Student: The target is a carrier domain-containing protein from Eubacteriales: MEERVKEIIAEAFEELNAQMDADDQILFDEDLNLIGSKGILDSLSFVTLIAIIEDLISEHLDKSIIIVNDKAFSQDRSPFHSVSSLTHYITDLLMEEG

The starting nanobody, numbered sequentially along its chain, is: QVQLVETGGGLVQTGGSLRLSCKASGRTSSIFIVGWFRQAPGKERDFVAKISVVFGITTYADSVKGRFTISRDNASNMVYLLMNNLKPEDTAVYYCAAELDLNFRQTGEEYYDYWGQGTQVTVSS

Structure prediction before any mutation:
């Protein structure tokens, strides 16, 4: 599951980049910081990325999840600070959905 | 860079009300959370309240629940703290602070990246 989630996130960055100007292109990296002091996304880009990921999960995995939810709120540290933390968090959500 | 400026502090009687304002400027699109902290003389800076400016989720310290209300106006990059039923114990310098991440559960000051200079609130007996 985790490898499928990594592939979906990489695809989501391709779609996000297609909506962005040439000067604002994001080079995908599994260690990329997303939000926070070292993060590369502003609030609009973050919400856009999350929406794309949710759509791709529905398309590729036939599952409907909401990523920013009460479980995210209960984490000791934000699950959104990096590609790595986001991948792990989404994998956990999908395993819980069954 | 982000700059935060607090306004609305002052002197008020016990039981009174006051509304603090925090105006954000600069790269405000990178802000996910705005919080209020306060520091009474000789004490550590304590968490008061926070709001996710993106999602509208709020958290309050137990000592202010039911009396204080945090709110936002994203069009003006303003966050407000409405303080009702003020007590002498609420006397402090109030700081607004901005977090660039979504640490919803955490209320420690170490999670906030930018800070205002503070505004004095004094509640007289």
């Amino acid at each position: 599951m985790e490898e499928r989630v990594k592939e979906i996130i990489a695809e989501a960055f391709e779609e996000l980049n297609a909506q962005m100007d040439a000067d604002d292109q994001i080079l995908f990296d599994e260690d990329l910081n997303l939000i926070g002091s070292k993060g590369i996304l502003d609030s609009l880009s973050f919400v856009t990325l999350i929406a794309i990921i949710e759509d791709l999960i529905s398309e590729h995995l036939d599952k409907s999840i909401i990523i920013v939810n009460d479980k995210a709120f209960s984490q000791d540290r934000s699950p959104f600070h990096s590609v790595s933390s986001l991948t792990h968090y989404i994998t956990d959500l999908l395993m819980e959905e069954g | 860079q982000v700059q935060l400026v607090e306004t609305g502090g002052g002197l008020v009687q016990t039981g009174g009300s006051l509304r603090l304002s925090c105006k954000a400027s600069g790269r405000t699109s990178s802000i996910f959370i705005v919080g209020w902290f306060r520091q009474a003389p000789g004490k550590e800076r304590d968490f008061v309240a926070k709001i996710s400016v993106v999602f509208g989720i709020t958290t309050y310290a137990d000592s202010v629940k039911g009396r204080f209300t945090i709110s936002r106006d994203n069009a003006s990059n303003m966050v407000y703290l409405l303080m009702n039923n003020l007590k002498p114990e609420d006397t402090a310098v109030y700081y607004c602070a901005a977090e660039l991440d979504l640490n919803f559960r955490q209320t420690g000051e170490e999670y906030y990246d930018y800070w205002g200079q503070g505004t004095q609130v004094t509640v007289s007996s």

Tutor: Every structure and binding effect here is predicted, and none is measured.

Student: Does Asn103 to Leu, in the binder's CDR3, improve predicted binding, or is it a liability?

Tutor: It's a liability. Asn103 hydrogen-bonds to the backbone of the target's Ser78, and the mutant has no reliable pose. Leucine's side chain cannot make that bond, which may be why.

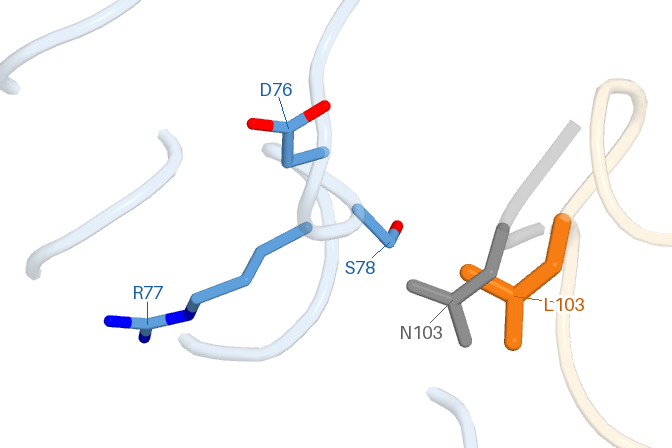
Asn103 to Leu near the target's Asp76, Arg77 and Ser78, with the old side chain gray, the new one orange and target residues blue. The close-ups each come from a single predicted structure, whose polar contacts are dashed; some don't hold up in repeat predictions, and the text doesn't count them.

Student: Would Ser30 to Tyr in CDR1, with Gln106 to Ala in CDR3, be a gain or a loss?

Tutor: A predicted gain, and both edits are kept. Ser30 has no steady contact, whereas tyrosine's ring reaches the target's Leu41 and Asp42. Ala106 gives up glutamine's packing and backbone hydrogen bond at the target's Asp76. The new packing may outweigh that, but this mutant cannot separate the edits.

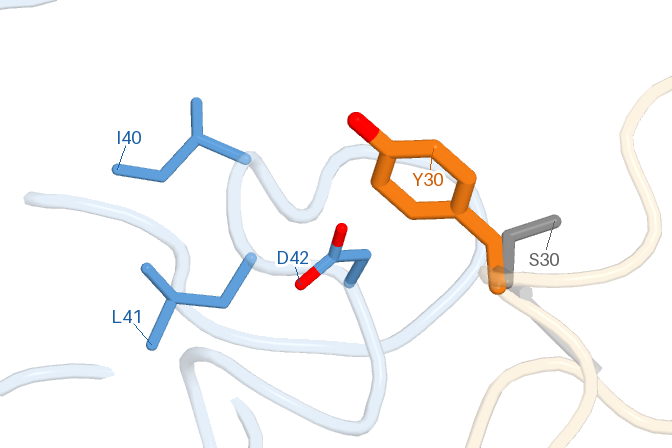
Ser30 to Tyr beside the target's Ile40, Leu41 and Asp42.

Student: Does Phe32 to Val in CDR1, with Ile57 to Asn in CDR2, hurt binding?

Tutor: Yes, predicted binding falls sharply, with no dependable pose. Phe32 lies against the target's Ile35, Ser43 and Phe46, and Ile57 against its Phe73. Both edits remove hydrophobic surface, so either could be responsible.

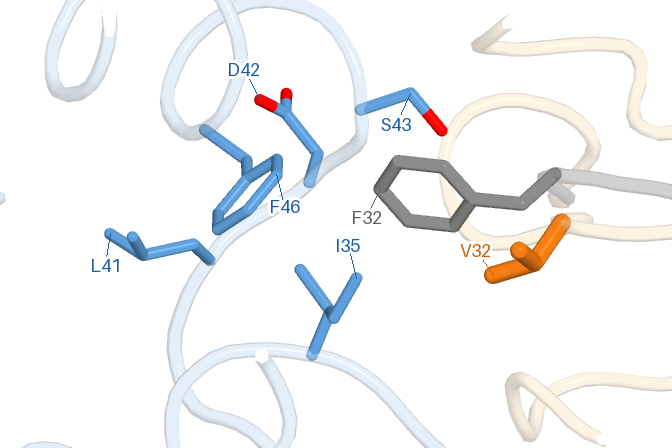
Phe32 to Val among the target's Ile35, Ser43 and Phe46.

Student: Is Ser29 to Phe, in CDR1, an improvement or a liability?

Tutor: A large predicted liability. Both residues hydrogen-bond to the target's Ser43 through their backbone, so the contacts don't explain it. Perhaps the loop accommodates a bulky ring poorly.

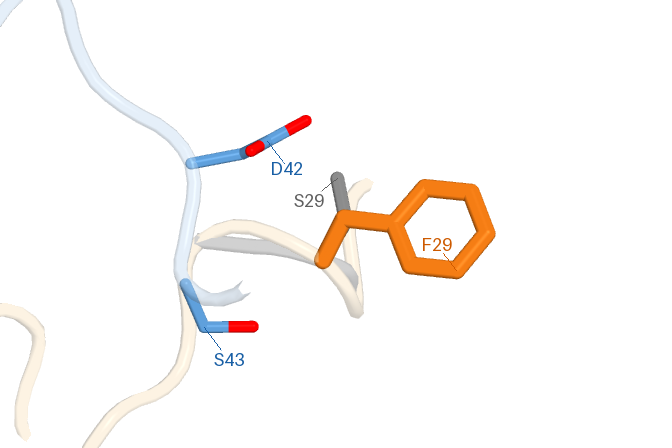
Ser29 to Phe near the target's Asp42 and Ser43.

Student: Would Phe104 to Met, in CDR3, be a gain or a loss?

Tutor: A predicted gain, so it joins the best design so far. Both side chains rest on the target's Phe73, but flexible methionine may let its neighbors settle. The binder's Phe55 now reaches the target's Val47, and the binder's Arg105 gains a backbone hydrogen bond with Phe73 and contact with the target's Gln75.

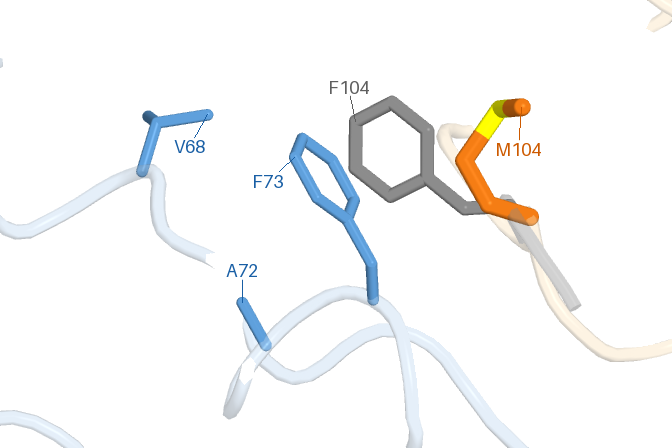
Phe104 to Met by the target's Val68, Ala72 and Phe73.

Student: Does Leu102 to Phe, in CDR3, hurt binding?

Tutor: Yes, it is expected to. Leucine nestles against the target's Phe73 and Phe80. Phenylalanine touches its Val68 as well, but the binder's Arg105 loses the backbone bond to Phe73. The larger ring may displace the loop.

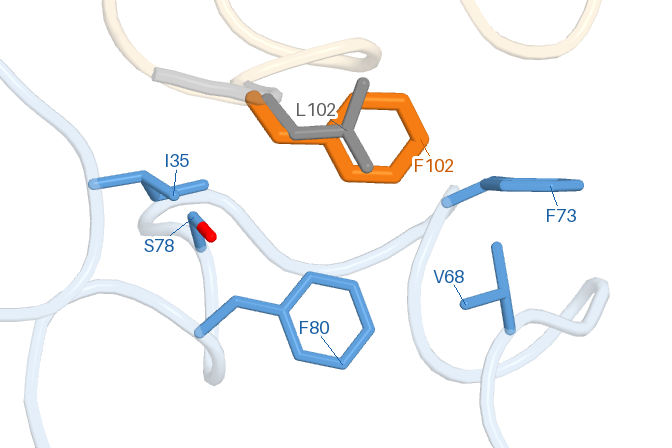
Leu102 to Phe among the target's Val68, Phe73 and Phe80.

Student: Does Asp101 to Arg, in CDR3, improve binding, or is it a liability?

Tutor: It's a severe predicted liability, leaving no trustworthy pose. Asp101 sits against the target's Ile35 and Gly36 and hydrogen-bonds to its Ser78. Long, positive arginine probably cannot reproduce the fit of that short hydrogen-bond acceptor.

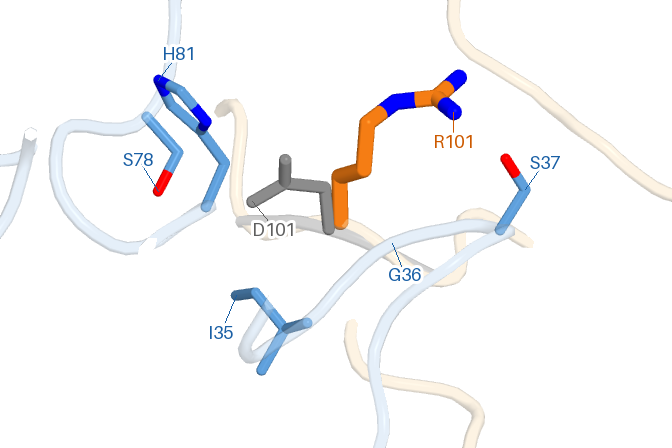
Asp101 to Arg near the target's Ile35, Gly36 and Ser78.

Student: Would Leu102 to Phe together with Met104 to Phe be a gain or a loss?

Tutor: A large predicted loss. Phe102 keeps leucine's contacts with the target's Phe73 and Phe80, but Phe104 only grazes its Phe73 and Gln75. Two rigid rings may compete for room around Phe73.

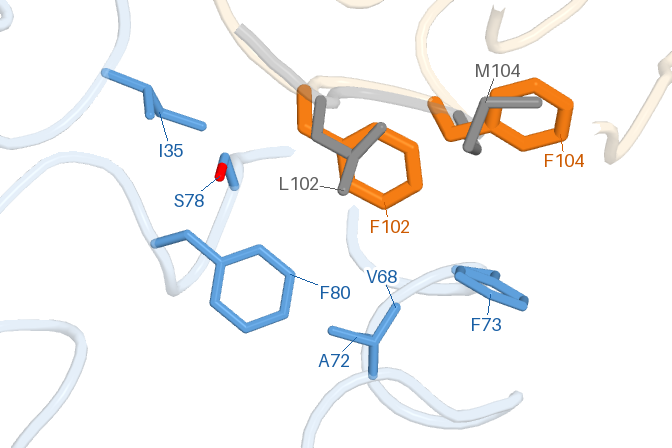
Leu102 to Phe and Met104 to Phe near the target's Phe73 and Phe80.

Student: Does Ile57 to Glu hurt binding?

Tutor: No, it is predicted to help, and it is carried forward. Glutamate still leans on the target's Phe73, but brings a negative charge near its Asp70, while the binder's Arg105 loses contact with the target's Gln75. Like charges normally repel, so these contacts don't account for the gain.

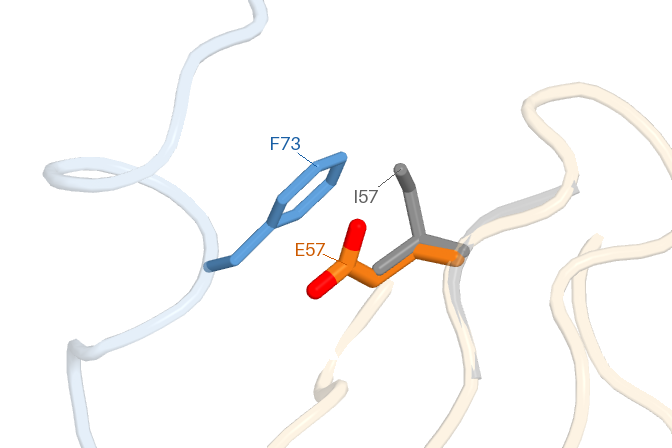
Ile57 to Glu beside the target's Phe73.

Student: Do Ser29 to Arg and Asp101 to Ser improve binding, or are they a liability?

Tutor: Together they're a large predicted liability. Arg29 keeps the backbone bonds to the target's Ser43 and adds a salt bridge to its Asp42. Ser101, however, only brushes the target's Ile35, Gly36 and Ser78, losing aspartate's hydrogen bond. That may outweigh the bridge, though Arg29 could itself be costly.

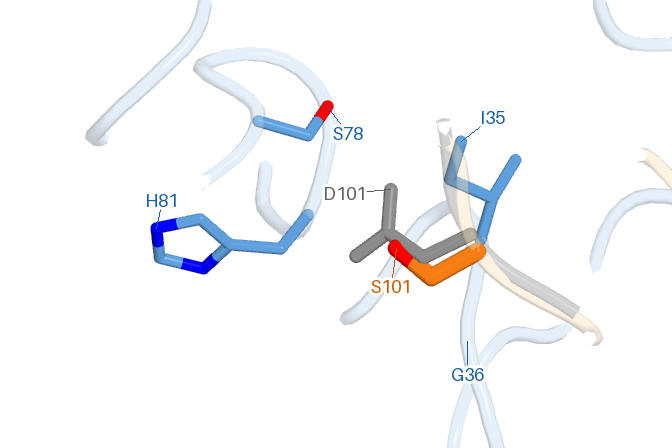
Asp101 to Ser near the target's Ile35, Gly36 and Ser78.

Student: Would Ser29 to Arg with Glu57 to Arg be a gain or a loss?

Tutor: A predicted loss. Arg29 again pairs with the target's Asp42. Arg57 stays on the target's Phe73 and replaces repulsion with a salt bridge to its Asp70. These attractive-looking contacts don't explain the result, and neither edit can be singled out.

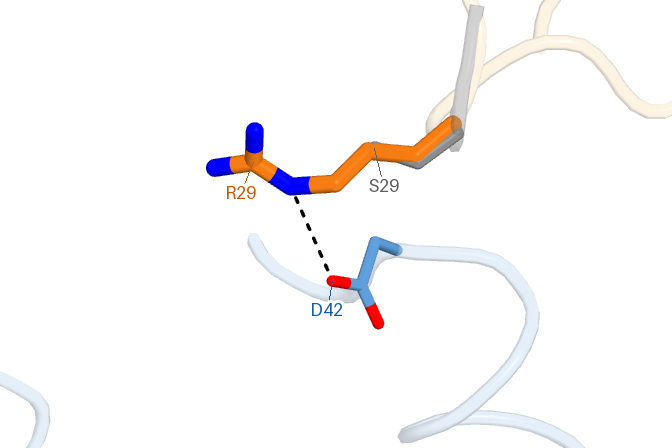
Ser29 to Arg beside the target's Asp42.

Student: Does Val34 to Met in CDR1, with Leu102 to Phe, hurt binding?

Tutor: Yes, badly, in the prediction. Neither residue at binder position 34 steadily touches the target, and Phe102 retains the target's Phe73 and Phe80 as partners. The contacts offer no explanation, though Phe102 was already unfavorable alone.

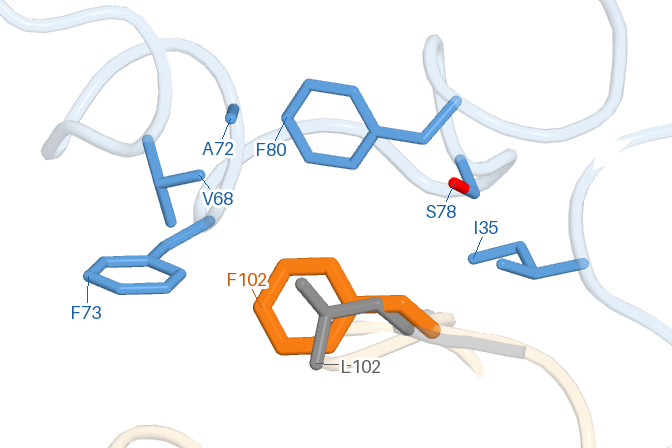
Leu102 to Phe near the target's Phe73 and Phe80.

Student: Is Met104 to Phe, by itself, an improvement or a liability?

Tutor: A predicted liability. The ring still meets the target's Phe73, but the binder's Val54 loses contact with the target's Ser43. This agrees with the earlier preference for methionine, whose flexibility may help the wider interface fit.

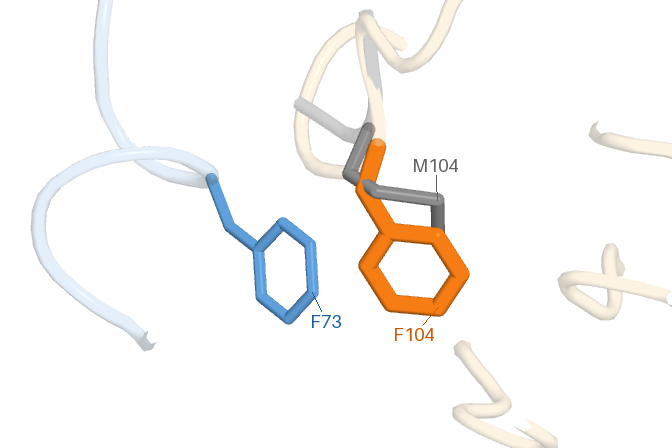
Met104 to Phe against the target's Phe73.

Student: Would Arg105 to Gly, in CDR3, be a gain or a loss?

Tutor: A predicted loss. In the best design so far, Arg105 lies against the target's Ser74. Glycine trades that for a backbone hydrogen bond with the target's Phe73, and the binder's Ala106 meets the target's Asp76. Lost packing and a floppier loop may cost more than these return.

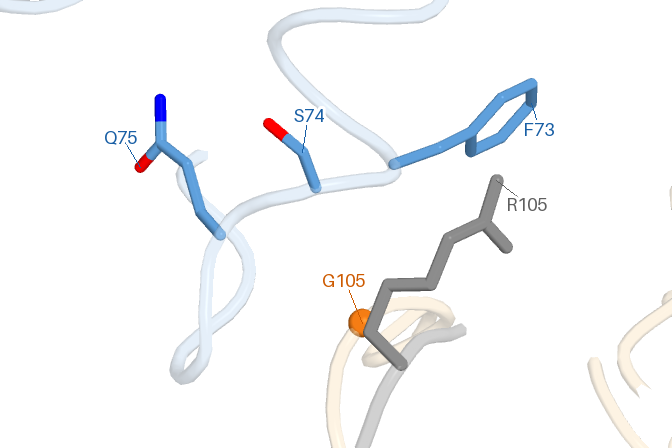
Arg105 to Gly near the target's Phe73, Ser74 and Gln75.

Student: Does Leu102 to Phe alone hurt binding, now that the binder has Glu57?

Tutor: Yes, the predicted drop is large. The ring adds the target's Val68 to its Phe73 and Phe80 contacts, and the binder's Glu57 is no longer close to the target's Asp70. Neither change looks harmful, so I can only infer that leucine's shape fits better.

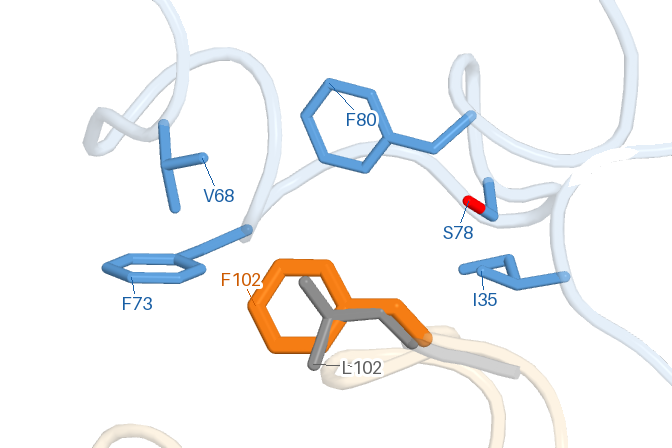
Leu102 to Phe beside the target's Val68, Phe73 and Phe80.

Student: Does Tyr30 to Ser improve binding, or is it a liability?

Tutor: It's a predicted liability. Tyrosine covers the target's Leu41 and Asp42, which serine hardly reaches. This isolates one edit of the earlier pair and suggests that the ring's packing contributes in its own right.

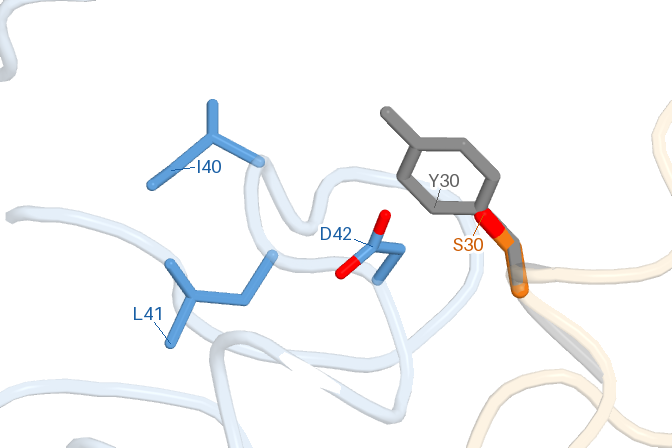
Tyr30 to Ser by the target's Ile40, Leu41 and Asp42.

Student: Which design is best overall?

Tutor: The one combining Ser30 to Tyr, Ile57 to Glu, Phe104 to Met and Gln106 to Ala. It is predicted to bind far better than the start, with a confidently modelled interface: QVQLVETGGGLVQTGGSLRLSCKASGRTSYIFIVGWFRQAPGKERDFVAKISVVFGETTYADSVKGRFTISRDNASNMVYLLMNNLKPEDTAVYYCAAELDLNMRATGEEYYDYWGQGTQVTVSS

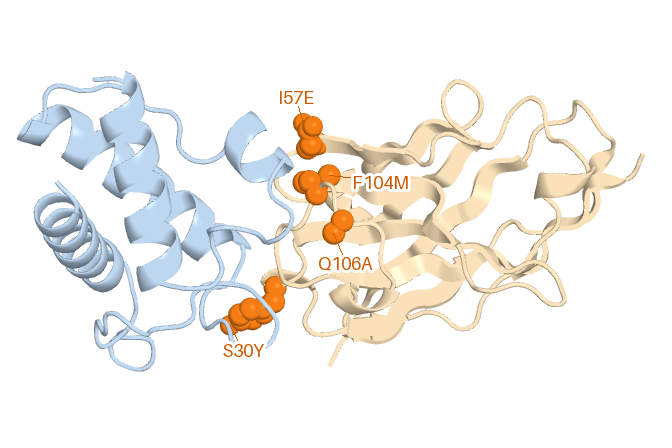
The whole final complex, with the target pale blue, the binder pale orange and side chains that differ from the start as orange spheres.

Student: What does this target want from a binder?

Tutor: The predictions favor well-fitted hydrophobic side chains around the target's Phe73 and Phe80: leucine at binder position 102 and methionine at 104. The binder's Phe32 and Phe55 cover the area around the target's Phe46, though neither was changed alone, and Tyr30 adds useful packing on the target's Leu41 and Asp42.

They also favor the binder's short, polar Asp101 and Asn103, both bonded to the target's Ser78, and Arg105 against its Ser74. Backbone bonds join binder Ser29 to target Ser43, and binder Leu100 to target Gly36. Glutamate is preferred at binder position 57, for unclear reasons.

On the binder, they argue against phenylalanine at 29, 102 or 104, arginine at 101, leucine at 103 and glycine at 105. Avoid trusting a new salt bridge on sight, since both mutants that added any are predicted to bind worse.